The target is the UPAR/Ly6 domain of rat CD59 glycoprotein.

Target sequence: LRCYNCLDPVSSCKTNSTCSPNLDACLVAVSGKQVYQQCWRFSDCNAKFILSRLEIANVQYRCCQADLCNKSFEDKPNNGAISLLGKT

Starting nanobody, numbered sequentially along the chain: EVQLLESGGGLVQPGGSLRLSCAASGRTISTFVLAWFRQAPGKERELVSEIAVRGNTLYADSVKGRFTISRDNSKNTLYLQMNSLKPEDTAVYYCNALNLGSESSDDYWGQGTLVTVSS

Predicted structure:
């Protein structure tokens, strides 16, 4: 699985990588003006893990399971990709 | 590359305490999310506790109030203090280090240390 995967939560993540085998999803998460894009475990795609792991106070998020599906929060994944949406 | 080595496991009576350590070598782990997982025979591996880069913690409900995760970045080491141990805590405990937002995803695992809680 390939995801957009940026160290800093900036508005224009252009870096992508191949996820480690146990990271079976792509995350895009928004907290205020910060956008987080990373490889993720689909089982961890819930507010509890996202808030704790990213150390943020609030979030809107989407996890999806297709290559590069986490380009932006606003764009929904296509082509039957499994996704999970949430917010606090 | 990161190598993770767990220690501190052993046999302990119910109600006892153990402190697990996970020493990392190869790279500093100060930018990693660190976690303890455990696996009992015949069960799936489960998260016990996780500590984020800036110190925020998460615990499984079954261990809250009894276990404390901590990290010492100066010693490149992760700890788990386990108090009020129960037979249900018997498992192999694994250290995990996850680096988020790198150019390559980094997900490292230790070999495990056995904890047995039995009278």
């Amino acid at each position: 699985l390939r995801c957009y995967n940026c160290l800093d939560p900036v508005s224009s993540c252009k870096t992508n990588s191949t996820c480690s085998p146990n990271l079976d999803a792509c995350l895009v998460a928004v907290s205020g003006k910060q956008v987080y894009q990373q490889c993720w475990r689909f089982s961890d795609c819930n507010a509890k893990f996202i808030l704790s792991r990213l150390e943020i106070a609030n979030v809107q998020y989407r996890c999806c399971q297709a290559d590069l599906c986490n380009k932006s929060f606003e764009d929904k994944p296509n082509n039957g990709a499994i996704s999970l949406l949430g917010k606090t | 590359e990161v190598q993770l080595l767990e220690s501190g496991g052993g046999l302990v009576q119910p109600g006892g305490s153990l402190r697990l350590s996970c020493a990392a070598s190869g790279r500093t782990i100060s930018t990693f999310v660190l976690a303890w997982f455990r696996q009992a025979p015949g069960k799936e591996r489960e998260l016990v506790s996780e500590i984020a880069v800036r110190g925020n913690t998460l615990y499984a409900d079954s261990v809250k109030g009894r276990f404390t995760i901590s990290r010492d970045n100066s010693k490149n080491t992760l700890y788990l203090q386990m108090n009020s141990l129960k037979p249900e805590d018997t498992a192999v405990y694994y250290c995990n280090a996850l680096n988020l937002g790198s150019e390559s995803s980094d997900d490292y695992w230790g070999q495990g240390t056995l904890v047995t809680v039995s009278s």

All structures and binding effects here are computed rather than measured, so they may be mistaken.

## A52S and S105T

Is the A52S/S105T variant better, worse or tied with the starting design?

Result: Better, as predicted. In CDR2, A52 rests against target R53 and E55, whereas serine hydrogen-bonds to E55. In CDR3, S105 makes a backbone hydrogen bond to target S20; threonine instead hydrogen-bonds to N5, Q38 and the C39 backbone, and nestles against L23 and C39. These gains plausibly outweigh the hydrogen bonds that binder N56 loses, though neither substitution can take sole credit. This variant becomes the reference.

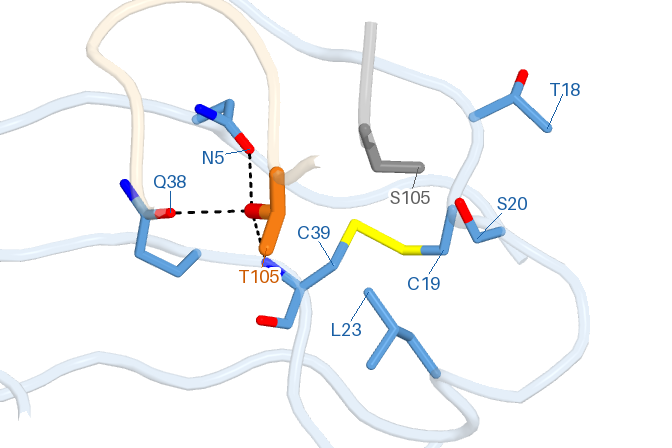
S105T near target N5, Q38 and C39, with the old side chain gray, the new one orange and target residues blue. Dashes in these pictures mark polar contacts in a single prediction; the text follows the consensus of the predictions, so the two can differ.

## L58D and S104L

Are L58D and S104L tolerated without loss of affinity?

Result: No, predicted affinity falls sharply, and the binder cannot be placed reliably. In the reference, CDR2's L58 lies against target K48, F49 and S52, and the S104 backbone bonds to target N5. Aspartate probably suits that helical patch poorly, but S104L may contribute.

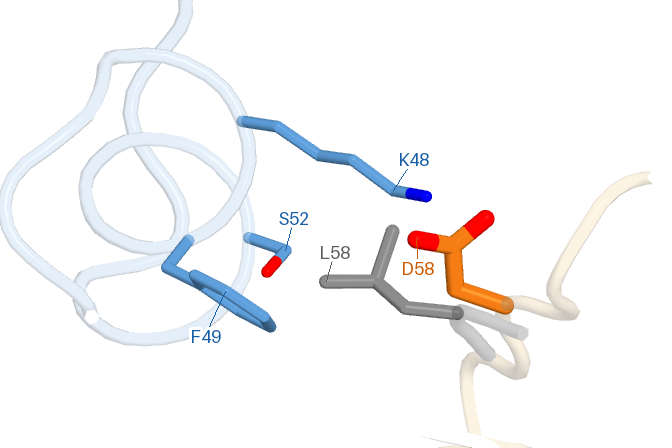
L58D beside target K48, F49 and S52.

## S104D and T105I

Are S104D and T105I together affinity-enhancing or affinity-reducing?

Result: Expected to be strongly reducing. Neither new residue keeps a stable hold on the target, and neighboring G101 loses its backbone bonds to target N5 and Q38. Isoleucine is branched like threonine but lacks the hydroxyl, a possible cause alongside the new charge.

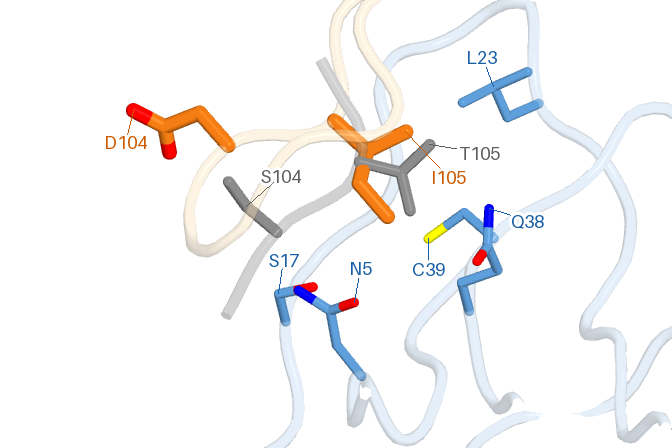
T105I and S104D near target N5, Q38 and C39.

## R54K

Should we expect R54K to boost binding?

Result: No, expect essentially no change. This CDR2 residue keeps its backbone bond and close contact with target E55 but loses the salt bridge, while binder R45 gains a hydrogen bond to target N22. The bridge may matter little, or be compensated. The reference keeps R54.

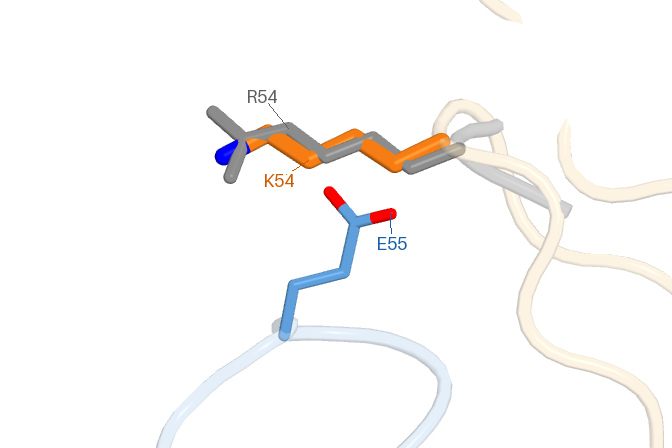
R54K beside target E55.

## S52D and N96S

Are S52D and N96S harmful or helpful to the complex?

Result: Very harmful in the prediction, which finds no dependable binding arrangement. Binder S52 hydrogen-bonds to target E55, so an aspartate there would face a like charge. N96 only grazes target R41, making repulsion the likelier explanation, though the pair is not separated.

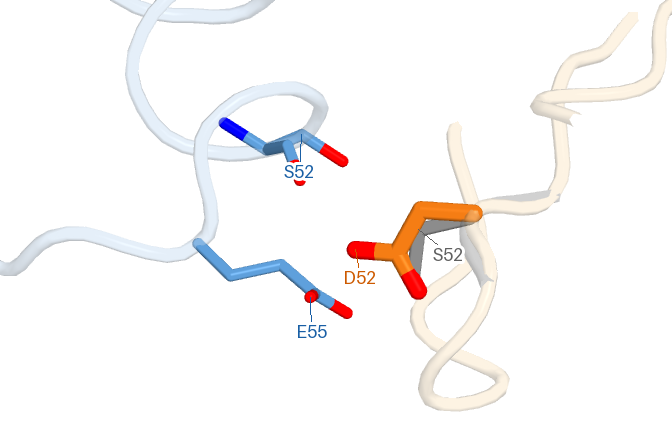
S52D near target S52 and E55, with the variant laid onto the reference pose.

## E50P and Y59I

Is the E50P/Y59I variant better, worse or tied?

Result: Predicted to be far worse, with no trustworthy placement. CDR2's E50 touches target F49 and forms a salt bridge with R53, while Y59 merely brushes target K48. Proline removes the charge and may also distort the binder's strand.

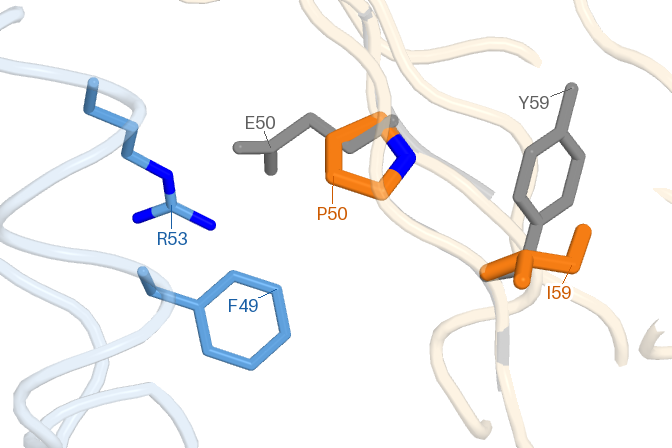
E50P and Y59I with target F49 and R53, the variant laid onto the reference pose.

## L100F and S104V

Are L100F and S104V tolerated?

Result: No, much of the predicted affinity is lost. In CDR3, phenylalanine retains leucine's contacts with target Q38, W40 and R53 and adds C39. Valine, however, loses serine's backbone bond to target N5, and both G101 and T105 lose a backbone bond. Either substitution could be shifting the loop.

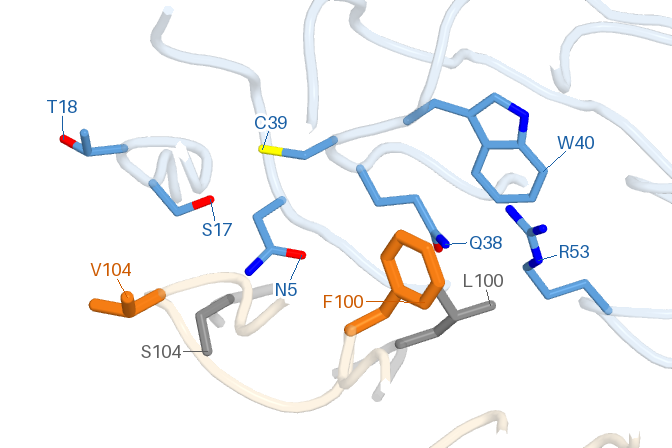
L100F and S104V near target N5, Q38, W40 and R53.

## D107Y

Is D107Y affinity-enhancing or affinity-reducing?

Result: Expected to be markedly reducing. D107 in CDR3 touches target L23 and forms a salt bridge with R41. Tyrosine reaches N22 and hydrogen-bonds to R41 but cannot pair charges, and other CDR3 contacts loosen. R41 seems to prefer an acidic partner.

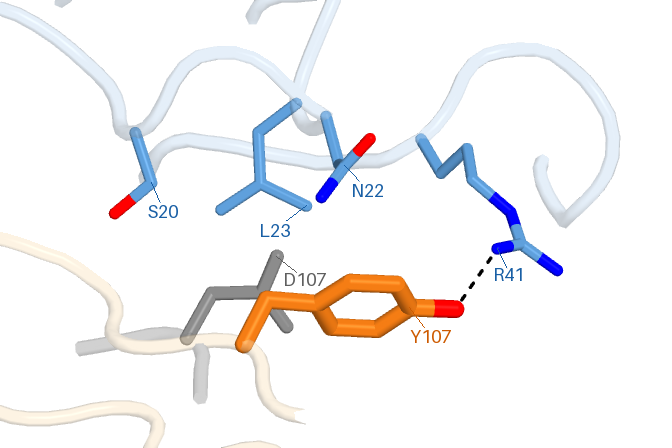
D107Y beside target N22, L23 and R41.

## E103I and T105I

Should we expect E103I with T105I to boost binding?

Result: No, expect a steep decline. Position 103 trades contact with target T15 for backbone bonds to N5 and S17. I105 still touches target L23 and C39, but threonine's hydrogen bonds vanish, as do those of G101. Hydrophobic contact apparently cannot replace this polar network.

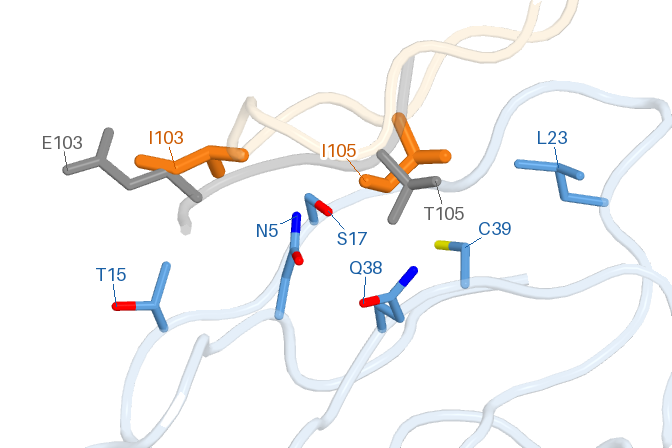
T105I and E103I near target N5, T15, L23 and C39.

## E103R

Is E103R harmful or helpful to the complex?

Result: Predicted to be helpful. Arginine leans on target T15 just as glutamate does. Binder R45 gains a hydrogen bond to target N22, and S104 loses its bond to target N5. The contacts do not explain the gain, since the R45 bond also appears with the neutral R54K. E103R joins A52S and S105T in the reference.

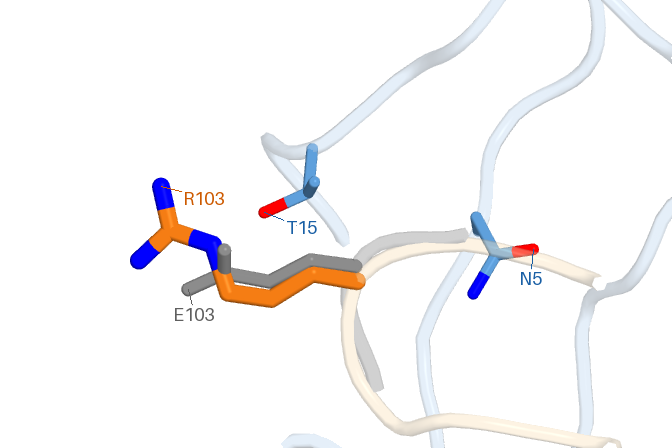
E103R near target N5 and T15.

## L100Y

Is the L100Y variant better, worse or tied?

Result: Far worse by prediction, and its position on the target is uncertain. Leucine fits against target Q38, W40 and R53. With phenylalanine also present in a poorer variant, the site may be too tight for an aromatic ring.

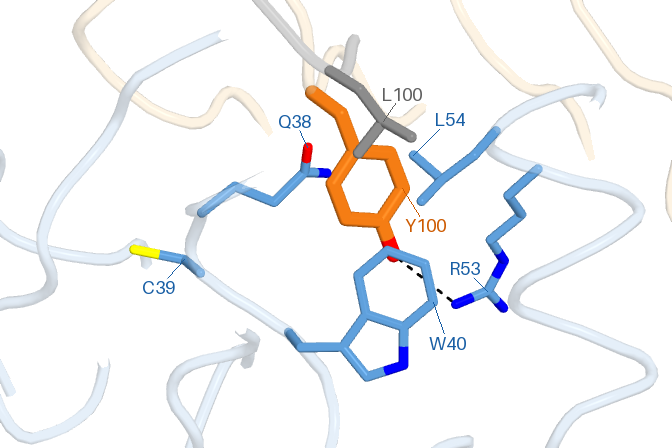
L100Y near target Q38, W40 and R53.

## S52A and T105N

Are S52A and T105N tolerated?

Result: No, predicted affinity drops. Alanine gives up the hydrogen bond to target E55, although binder N56 regains bonds nearby. Asparagine bonds to target S17 and S20 in place of N5, Q38 and C39. Polarity alone may not suffice at 105, but the two effects cannot be separated.

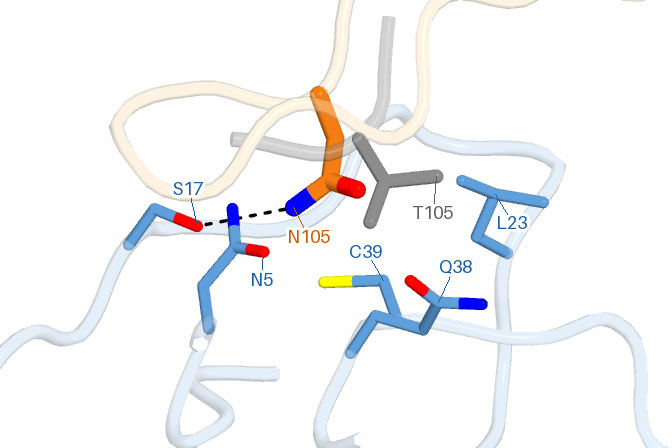
T105N near target N5, S17, Q38 and C39.

## S102L and T105P

Are S102L and T105P together affinity-enhancing or affinity-reducing?

Result: Expected to be heavily reducing. Where S102 only skims the target, leucine settles against N5 and C6 and makes a backbone bond to N5. Proline touches target S17 and C39 but has neither a hydroxyl nor a backbone NH, and the lost hydrogen bonds probably outweigh leucine's gains.

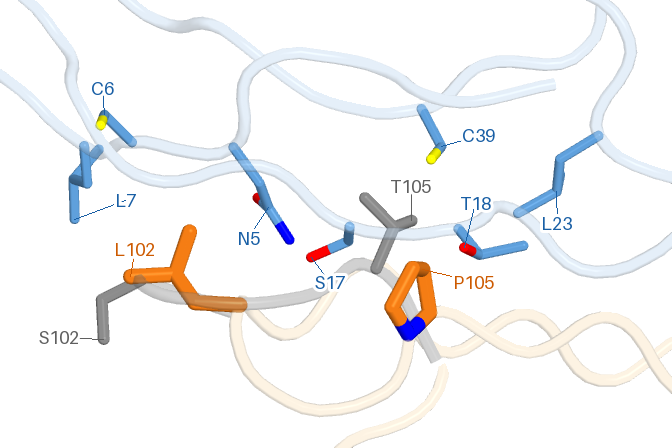
T105P and S102L near target N5, C6, S17 and C39.

## T105Q

Should we expect T105Q to boost binding?

Result: No, expect a large decline. Glutamine stays against target L23 and C39, but a backbone bond to S20 replaces threonine's network. Its polar end probably reaches too far to serve the same partners.

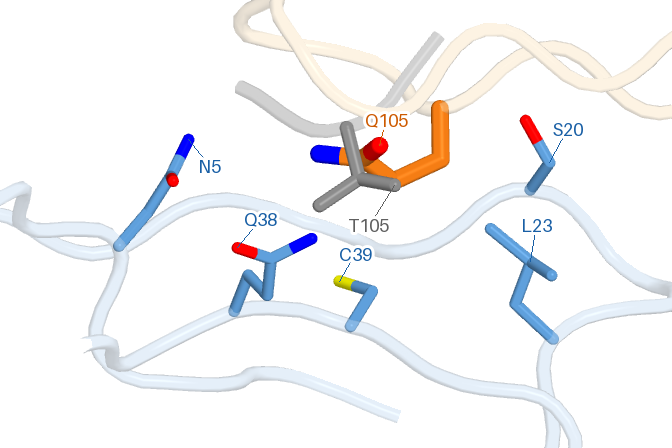
T105Q near target S20, L23 and C39.

## T105L

Is T105L harmful or helpful to the complex?

Result: Predicted to be very harmful. Leucine contacts target N5 and C39 without hydrogen-bonding, and binder L100 loses touch with target Q38. As a lone substitution, it strengthens the suspicion raised by isoleucine that this site needs a hydroxyl.

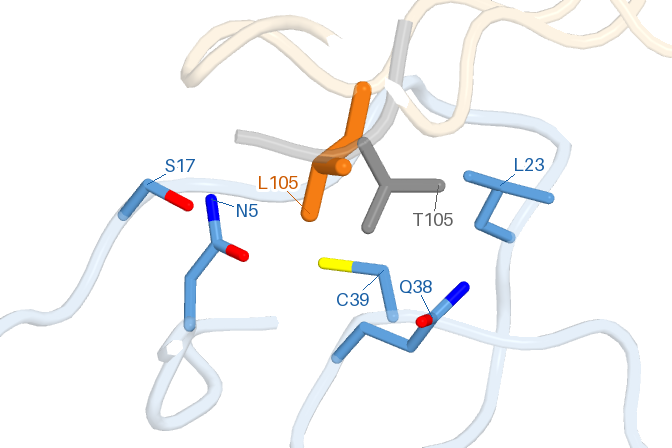
T105L near target N5, Q38 and C39.

## E50Y and G101H

Is the E50Y/G101H variant better, worse or tied?

Result: Much worse in the prediction, with no credible docked structure. Tyrosine cannot reproduce E50's salt bridge with target R53. Histidine may crowd the spot where the G101 backbone bonds to target N5 and Q38. Either could be responsible.

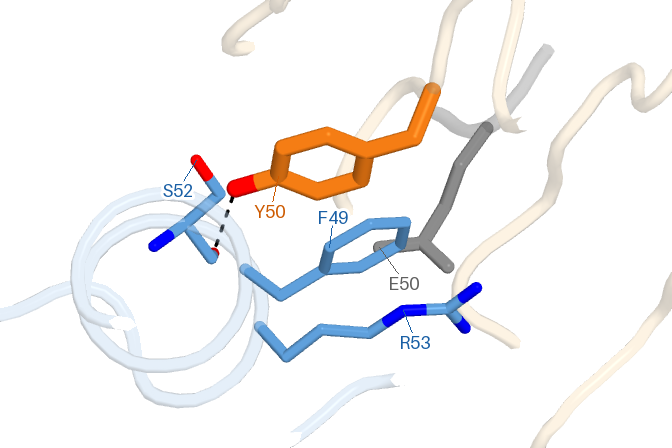
E50Y beside target F49, S52 and R53.

## T105H

Is T105H tolerated?

Result: No, the predicted loss of affinity is large. Histidine hydrogen-bonds to target N5 but only touches Q38 and C39, and binder G101 loses its bond to N5. The ring seems too bulky to stand in for threonine.

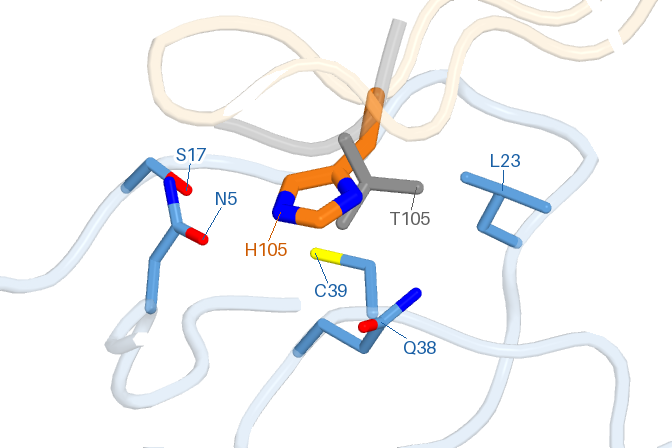
T105H near target N5, Q38 and C39.

## V53G and D107E

Are V53G and D107E together affinity-enhancing or affinity-reducing?

Result: Expected to be enhancing. CDR2 position 53 scarcely meets target E55 before or after, though binder N56 gains a bond to the target S52 backbone. E107 keeps the R41 salt bridge and L23 contact and adds a backbone bond to target S20. A longer acid or a more flexible CDR2 could explain the gain. Both substitutions enter the reference.

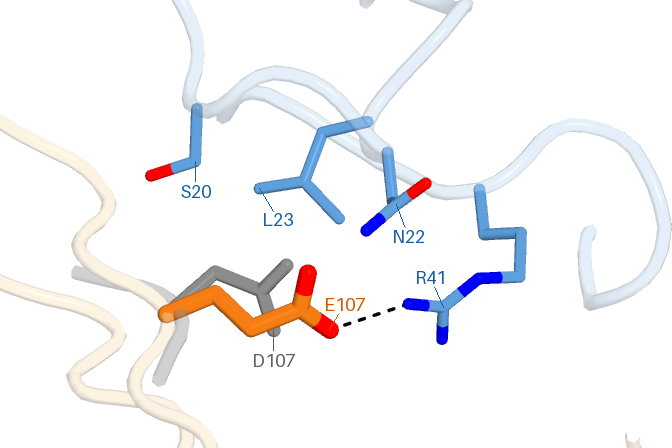
D107E beside target S20, L23 and R41.

## What the target wants

The best design carries A52S, V53G, E103R, S105T and D107E. It is predicted to bind far better than the start, with a confidently modelled interface.

Final sequence: EVQLLESGGGLVQPGGSLRLSCAASGRTISTFVLAWFRQAPGKERELVSEISGRGNTLYADSVKGRFTISRDNSKNTLYLQMNSLKPEDTAVYYCNALNLGSRSTDEYWGQGTLVTVSS

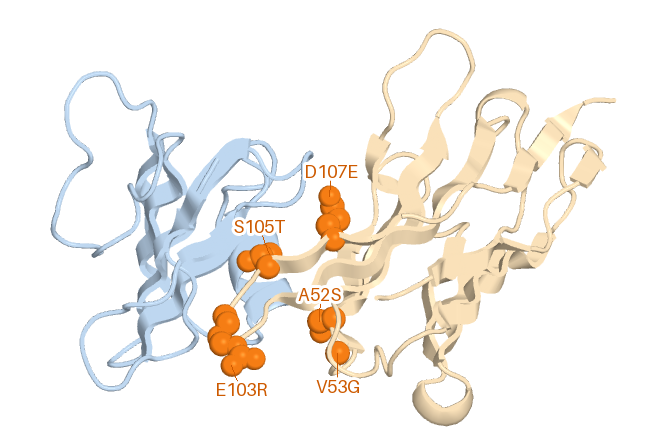
The final complex, with the target pale blue, the binder pale orange and side chains that differ from the start as orange spheres.

In CDR3, the predictions favor threonine at 105, whose compact, hydroxyl-bearing shape suits target N5, L23, Q38 and C39. They also favor leucine at 100 against target Q38, W40 and R53, an acid at 107 facing target R41, and arginine over glutamate at 103. G101 supplies backbone bonds beside target N5 and Q38.

In CDR2, they favor E50 opposite target R53, serine at 52 facing target E55, and L58 against target F49, though this evidence comes from paired substitutions. Position 54 accepts arginine or lysine.

The predictions argue against larger or hydroxyl-free residues at 105, aromatic rings at 100 or 107, and losing the charge at 50. Aspartate at 52 or 58 is also suspect.